# Designing a minibinder for a Nocardioides Ltp family lipoprotein

The target is an Ltp family lipoprotein from Nocardioides, or possibly one domain of it.

Target sequence: MTASQENAIKSAESYLDMSGFSRQGLIDQLSSQYGDDYPRADAIFAVNHLDVDWNAEAVESAESYLDMSGFSRQGLIDQLSSQYGDQYTVAQATYAANKVGL

Starting binder: MSDEFEEVILEILRKMSLKELEEIEESLEQGRPIRLNGSVRKVLKVAEEELGDDESEVPEAILKAVEKVLEEKKKQ

Structure prediction before any mutation:
Amino acid sequence: MTASQENAIKSAESYLDMSGFSRQGLIDQLSSQYGDDYPRADAIFAVNHLDVDWNAEAVESAESYLDMSGFSRQGLIDQLSSQYGDQYTVAQATYAANKVGL
Amino acid sequence: MSDEFEEVILEILRKMSLKELEEIEESLEQGRPIRLNGSVRKVLKVAEEELGDDESEVPEAILKAVEKVLEEKKKQ
Repeated sequence: MTASQENAIKSAESYLDMSGFSRQGLIDQLSSQYGDDYPRADAIFAVNHLDVDWNAEAVESAESYLDMSGFSRQGLIDQLSSQYGDQYTVAQATYAANKVGL
Repeated sequence: MSDEFEEVILEILRKMSLKELEEIEESLEQGRPIRLNGSVRKVLKVAEEELGDDESEVPEAILKAVEKVLEEKKKQ
């Protein structure tokens, strides 16, 4: 592994420890100029290297949203699966809504 | 930034917690990575659409909007 790939893995692990992230959201976090600004290829490598349970991450994100405000079932699914937002798959967002009792 | 776009950004930020807003403020002031949750990504999208050709102004615009919302919340 390159040093950039190793550092991207460490950054990804730290983010997953702090809050829920979708696969694409974590890649964007690592590769965005407003985030860590890793080369996108290294961000993808890091996320693929980590065997993440994306359904569990979606549940974590759902719990965070419900701690902040109320959501209808469809409202929460839309929030989690927005392409301009959290970017979970609809299946993952639906799983999370079910798990948090909506 | 136009009043229309600014109001969209402020509306998104107002739904965020004080803790999240303070984290964003600190990150922008320190020049450190912002944690990009879904709400922050939407704010960035709106700001980028408005500022278009001068994306270097996006962080400053967001910082000013965050500071405005923080002042609103602290005056409750």

All structures and binding effects described here are predicted by computation, not measured in a laboratory.

## The helices facing target Tyr84 and Tyr34

Mutant 1 changes binder lysine 45 to asparagine and glutamate 55 to lysine. In the starting design, our first reference, Lys45 rests on target Tyr84 and Glu55 grazes target Gln33 and Tyr34. Does the binder become less sticky?

Prediction: No, it becomes stickier, and this mutant is now the reference. Asn45 still meets Tyr84, and Lys55 brushes Tyr34. These similar contacts explain little, and neither mutation can be credited alone.

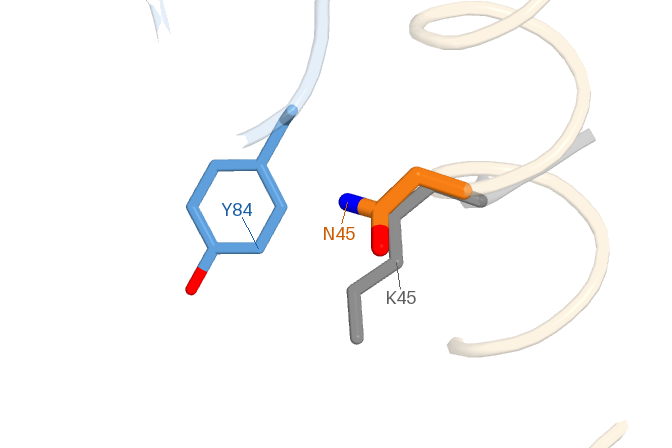
Lysine 45 to asparagine, with the old side chain gray, the new one orange and target Tyr84 blue. Only one of the repeated predictions is pictured each time, with dashes for its possible hydrogen bonds; a bond that most other predictions lack is treated as absent in the text.

## The binder loop and neighboring helices

Mutant 2 changes glutamate 20 and leucine 36 to arginine. Glu20 grazes target Met68, while Leu36 lies against target Gln29 and hydrogen-bonds to it through its backbone. Does this strengthen or weaken the complex?

Prediction: It weakens it greatly, leaving no reliable binding arrangement. Arginine may fit poorly in Leu36's place, though neither mutation is tested alone.

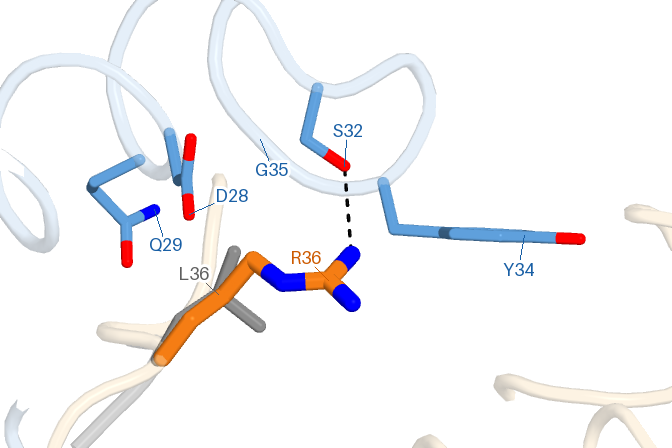
Leucine 36 to arginine, near target Asp28, Gln29 and Tyr34.

Mutant 3 changes lysine 42 to phenylalanine and asparagine 45 to arginine. Lys42 hydrogen-bonds to target Gln79, shares a backbone hydrogen bond with Tyr84 and touches Gly85; Asn45 meets Tyr84. True or false: the mutant no longer binds as well as the reference.

Prediction: True, it binds less well. Both new residues contact Tyr84, and Phe42 also touches Gly85, but position 42 loses its hydrogen bonds. The bulkier pair may sit awkwardly against this target loop.

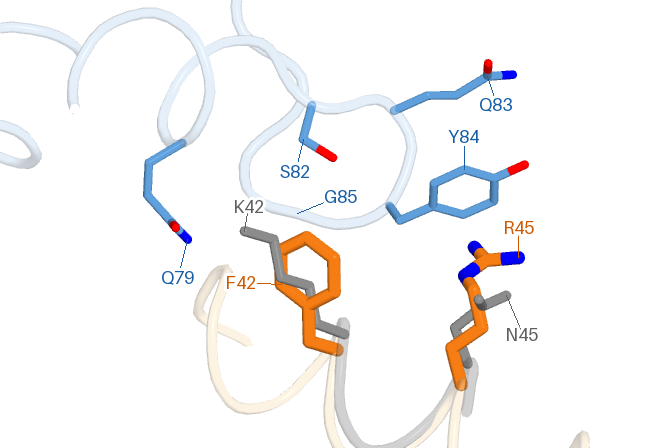
Lysine 42 to phenylalanine and asparagine 45 to arginine, near target Gln79, Tyr84 and Gly85.

Mutant 4 changes glutamate 23 to serine, arginine 35 to leucine, lysine 42 to alanine and lysine 68 to valine. Arg35 hydrogen-bonds to target Ser19 and leans on Phe21, Lys42 engages target Gln79, Tyr84 and Gly85, and the others lack steady contacts. Is binding unchanged?

Prediction: No, it goes down. Leu35 meets target Tyr15 and Phe21, binder Leu36 reaches target Tyr34, and Ala42 keeps only its backbone bond. Lost polar contacts may contribute, but the cause is unresolved.

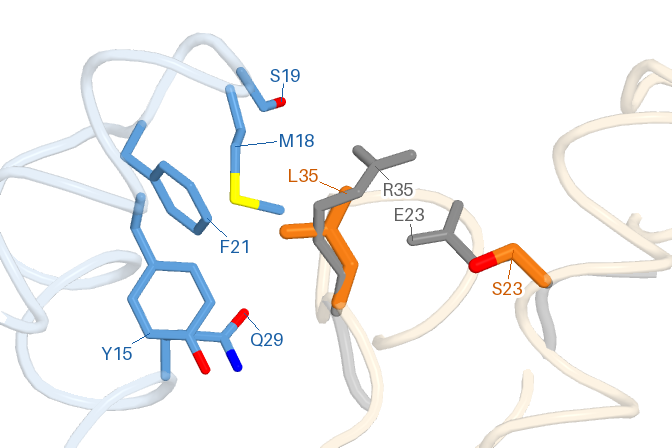
Arginine 35 to leucine and glutamate 23 to serine, with target Tyr15, Ser19 and Phe21.

## Around target Tyr34 and Gln79

Mutant 5 changes proline 59, which sits against target Tyr34, to leucine. Is the target held more firmly than by the reference?

Prediction: Yes, more firmly, so Leu59 joins the reference. It still contacts Tyr34, while binder Asp53 and Lys55 gain hydrogen bonds to target Gln33. Removing proline's backbone constraint plausibly lets this stretch settle closer.

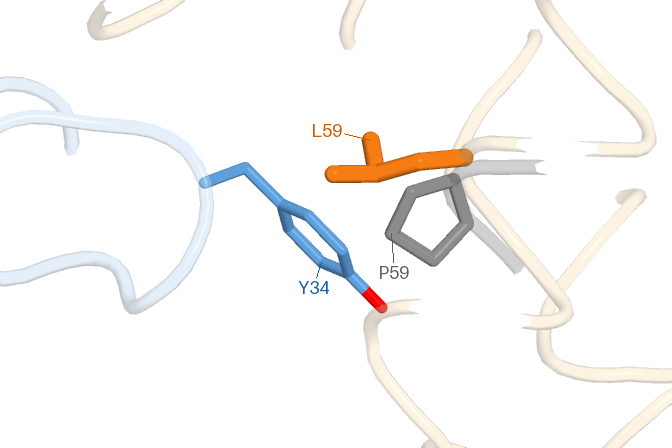
Proline 59 to leucine, beside target Tyr34.

Mutant 6 changes serine 39, which only skims target Tyr65 and Gln79, to aspartate. Would this help or hurt the interaction?

Prediction: It hurts badly. Asp39 gains a hydrogen bond to Gln79, while binder Lys42 loses contact with target Gly85. The bond probably cannot repay the cost of partly shielding a larger, charged group from water.

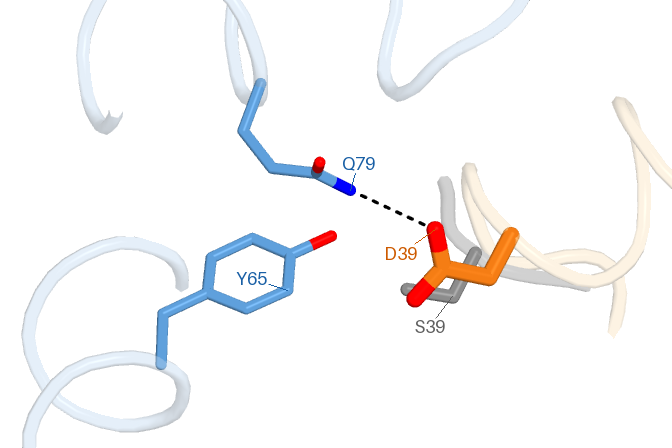
Serine 39 to aspartate, beside target Tyr65 and Gln79.

Mutant 7 changes lysine 42, the partner of target Gln79, Tyr84 and Gly85, to glutamate. Does the binder become less sticky?

Prediction: No, it is about equally sticky, and the reference keeps lysine. Glu42 retains only the hydrogen bond to Gln79, suggesting that neither the positive charge nor the other contacts are essential.

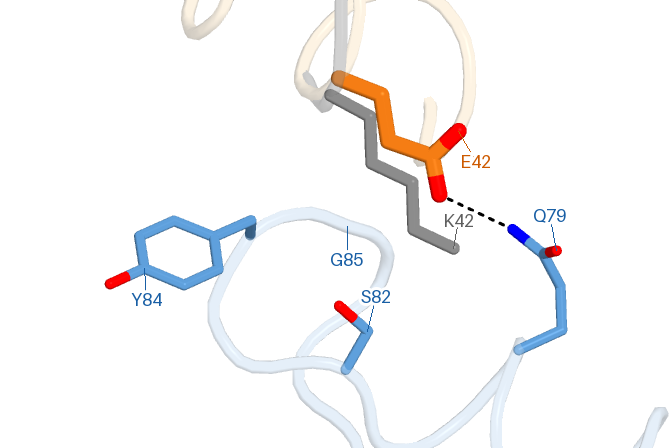
Lysine 42 to glutamate, near target Gln79, Tyr84 and Gly85.

## Along target Gln29, Tyr34 and the Tyr15 patch

Mutant 8 changes proline 33 to valine, arginine 35 to tyrosine, leucine 36 to isoleucine and asparagine 37 to histidine. Pro33 covers target Gly35 and Asp36; Arg35 engages target Met18, Ser19 and Phe21; Leu36 holds target Gln29; Asn37 grazes target Asp86. Is the complex strengthened or weakened?

Prediction: It is greatly weakened. Tyr35 and His37 touch Phe21, and Ile36 adds contact with target Tyr34, but Val33 takes over binder Ile34's backbone bonds to Gln29 and Tyr34. The loop appears to slip out of register.

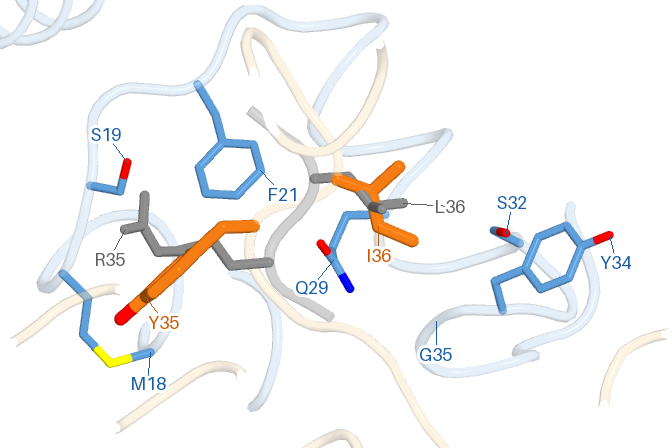
Arginine 35 to tyrosine and leucine 36 to isoleucine, near target Phe21, Gln29 and Tyr34.

Mutant 9 changes glutamate 20 to lysine, proline 33 to isoleucine, arginine 41 to serine and glutamate 48 to aspartate. Glu20 touches target Met68, Pro33 covers target Gly35 and Asp36, and Glu48 hydrogen-bonds to target Tyr34. Arg41 forms a salt bridge with target Asp28 and bonds to the backbone of Gln83 and Gly85. True or false: binding falls below that of the reference.

Prediction: True, far below, with no dependable placement on the target. Ser41 and Asp48 may be too short to reach the old partners, though any of the mutations could contribute.

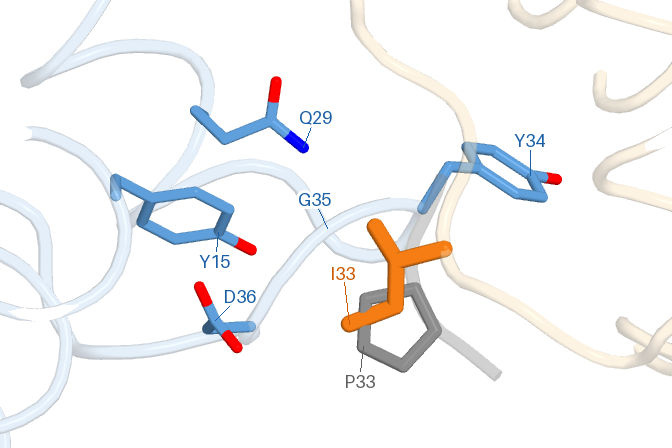
Proline 33 to isoleucine, near target Tyr34, Gly35 and Asp36.

Mutant 10 changes serine 39 to alanine and glutamate 48 to arginine. Ser39 skims target Tyr65 and Gln79; Glu48 lies against target Tyr34 and hydrogen-bonds to it. Does this leave binding unchanged?

Prediction: No, it drops sharply. Ala39 skims the same residues. Arg48 touches Tyr34 without the hydrogen bond, and binder Asp53 loses its bond to target Gln33. Position 48 probably needs an acceptor, which arginine's side chain lacks.

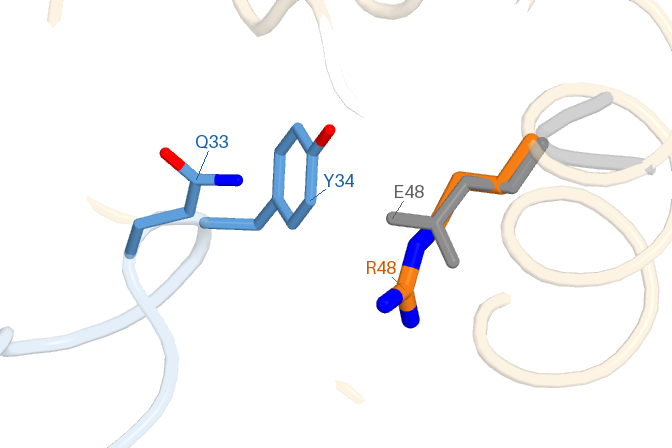
Glutamate 48 to arginine, beside target Gln33 and Tyr34.

Mutant 11 changes glutamate 20 to leucine, isoleucine 34 and leucine 44 to methionine, and glutamate 48 to glutamine. Glu20 touches target Met68, the others all engage target Tyr34, and Ile34 also bonds to target Gln29. Is the target bound more firmly?

Prediction: No, much less firmly. The methionines preserve their positions' contacts, but Leu20 leaves Met68 and Gln48 makes no hydrogen bond to Tyr34. Binder Asp53 again releases target Gln33. The resemblance to mutant 10 suggests, without proving, that Glu48's carboxylate matters.

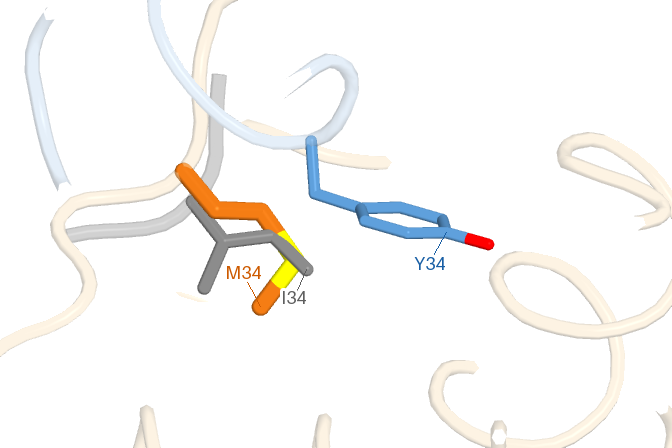
Binder isoleucine 34 to methionine, beside target Tyr34.

Mutant 12 changes glutamate 20 to arginine and arginine 35 to lysine. Glu20 touches target Met68; Arg35 contacts target Met18 and Phe21 and hydrogen-bonds to Ser19. Would this help or hurt?

Prediction: It hurts. Arg20 has no steady partner, Lys35 lies against target Tyr15 and Met18 without the Ser19 bond, and binder Lys42 releases target Gln79 and Gly85. Several small losses may add up.

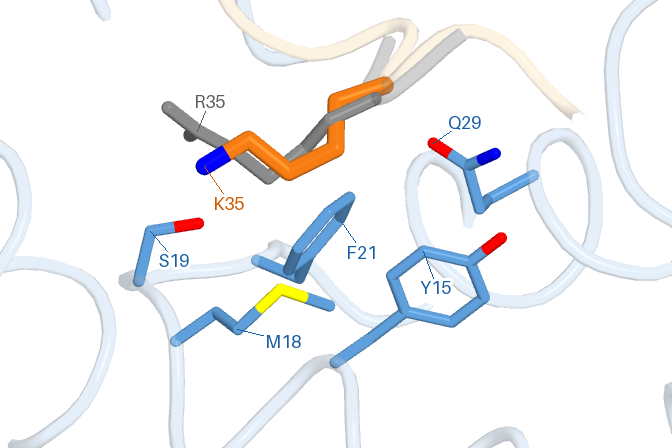
Arginine 35 to lysine, near target Tyr15, Met18 and Ser19.

## Across the target's Tyr34 and Gly85 loops

Mutant 13 changes glycine 38 to proline and leucine 44 to glycine. Gly38's backbone hydrogen-bonds to target Asp86, and Leu44 presses on target Tyr34. Does the binder become less sticky?

Prediction: Yes, far less sticky. Pro38, lacking a backbone NH, loses that bond and rests on target Gly85, while binder Arg41 loses its salt bridge. Gly44 has no steady contact. Removing leucine likely leaves a gap beside Tyr34 and loosens the helix.

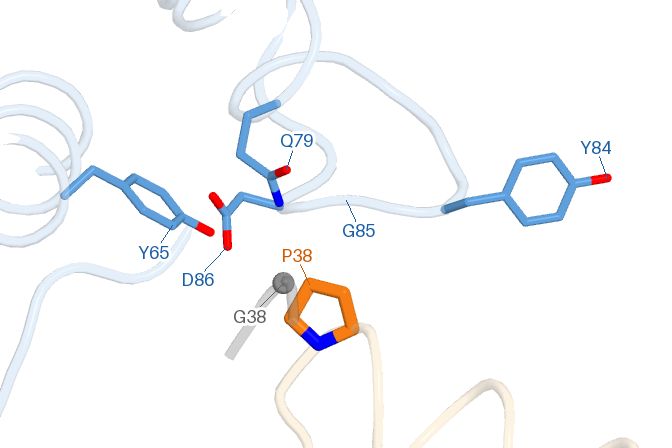
Glycine 38 to proline, near target Gly85 and Asp86.

Mutant 14 changes glycine 31 and asparagine 45 to lysine, and lysines 55 and 74 to glutamate. Asn45 meets target Tyr84; Lys55 contacts target Gln33 and Tyr34, bonding to Gln33's backbone. The others lack steady contacts. Does this strengthen or weaken the complex?

Prediction: It weakens it. Lys45 and Glu55 touch the same partners, but binder positions 53 and 55 lose their hydrogen bonds to Gln33. This may explain the drop, since glutamate cannot replace lysine as a donor to a backbone carbonyl.

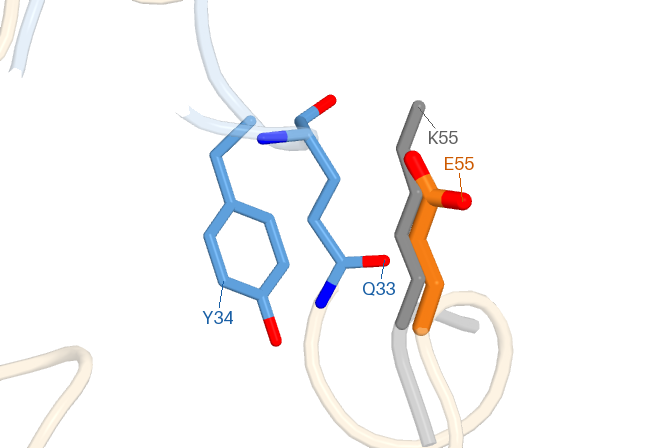
Lysine 55 to glutamate, beside target Gln33 and Tyr34.

Mutant 15 changes glycine 31 to asparagine, arginine 35 to leucine, glycine 38 to proline and leucine 59 to glutamine. Gly31 has no steady partner; Arg35 engages target Met18, Ser19 and Phe21; Gly38 bonds to target Asp86; Leu59 touches target Tyr34. True or false: the mutant no longer binds as well as the reference.

Prediction: False; it binds better and becomes the reference. Leu35 rests on target Tyr15, Pro38 on target Gly85 and Asp86, and Gln59 on Tyr34, while Asn31 stays clear. New packing may outweigh the lost polar contacts, including binder Arg41's salt bridge, but no mutation is isolated. Leu35 and Pro38 are tolerated here, hinting that other changes hurt mutants 4 and 13.

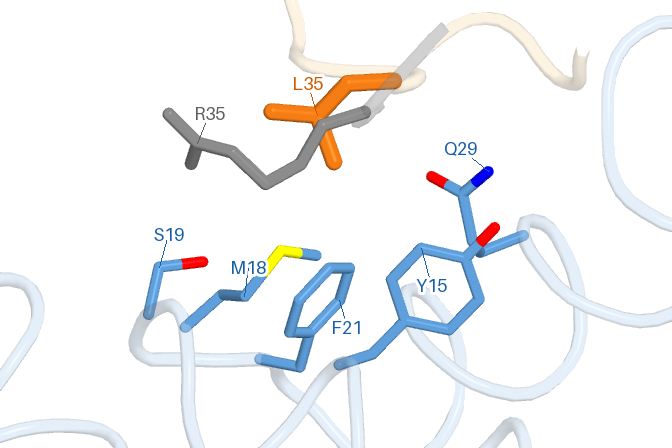
Arginine 35 to leucine, near target Tyr15, Ser19 and Phe21.

Mutant 16 changes valine 58 to threonine and glutamine 59 to leucine. Both old residues lie against target Tyr34. Is binding unchanged?

Prediction: No, it goes down. Both replacements still touch Tyr34, but binder Asp53 loses its bond to target Gln33. Polar threonine may suit the ring less well than valine, or leucine, although preferred to proline, may be inferior to glutamine.

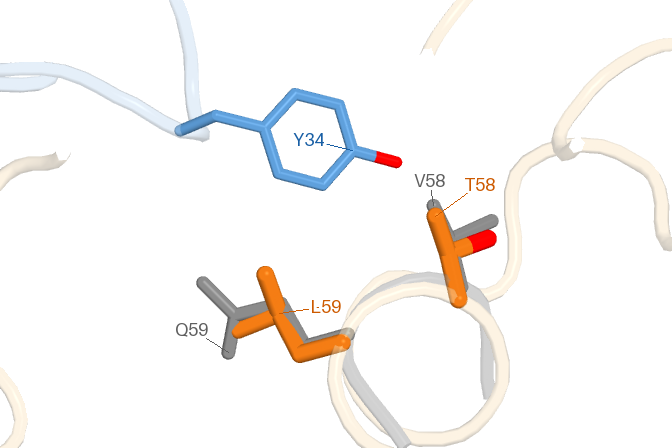
Valine 58 to threonine and glutamine 59 to leucine, beside target Tyr34.

## The whole interface

Mutant 15 is the best design and is predicted to bind far better than the start. It carries Asn31, Leu35, Pro38, Asn45, Lys55 and Gln59.

Final binder: MSDEFEEVILEILRKMSLKELEEIEESLEQNRPILLNPSVRKVLNVAEEELGDDKSEVQEAILKAVEKVLEEKKKQ

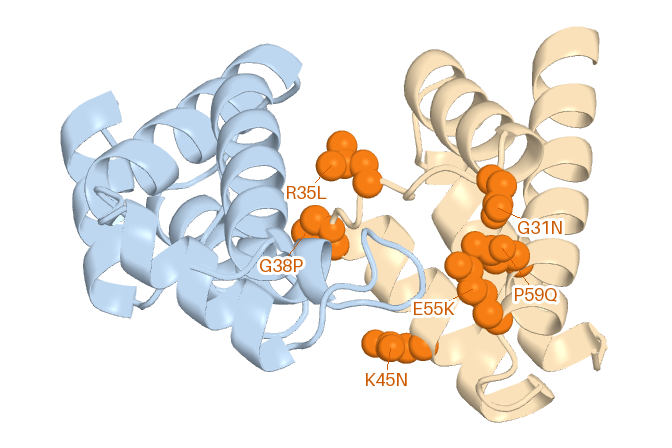
The final complex, with the target pale blue, the binder pale orange and side chains that differ from the start as orange spheres.

The predictions favor surrounding target Tyr34 with nonpolar binder Leu44 and Val58, a hydrogen-bonding Glu48, and leucine or glutamine rather than proline at 59. Nearby, they favor Lys55 and the Asp53 backbone bonding to target Gln33. In the binder loop, they favor keeping Pro33, Ile34 and Leu36, with the backbone aligned along target Gln29 and Tyr34. A long donor, Arg41, reaches the backbone of target Gln83 and Gly85, although its salt bridge appears dispensable.

Binder position 42 tolerates either charge, and Leu35 and Pro38 fit in at least one combination. The predictions clearly disfavor aspartate at 39. Less directly, since the evidence comes from combined mutations, they argue against arginine at 36, shrinking 41 or 44, replacing Glu48 and shifting the loop's register.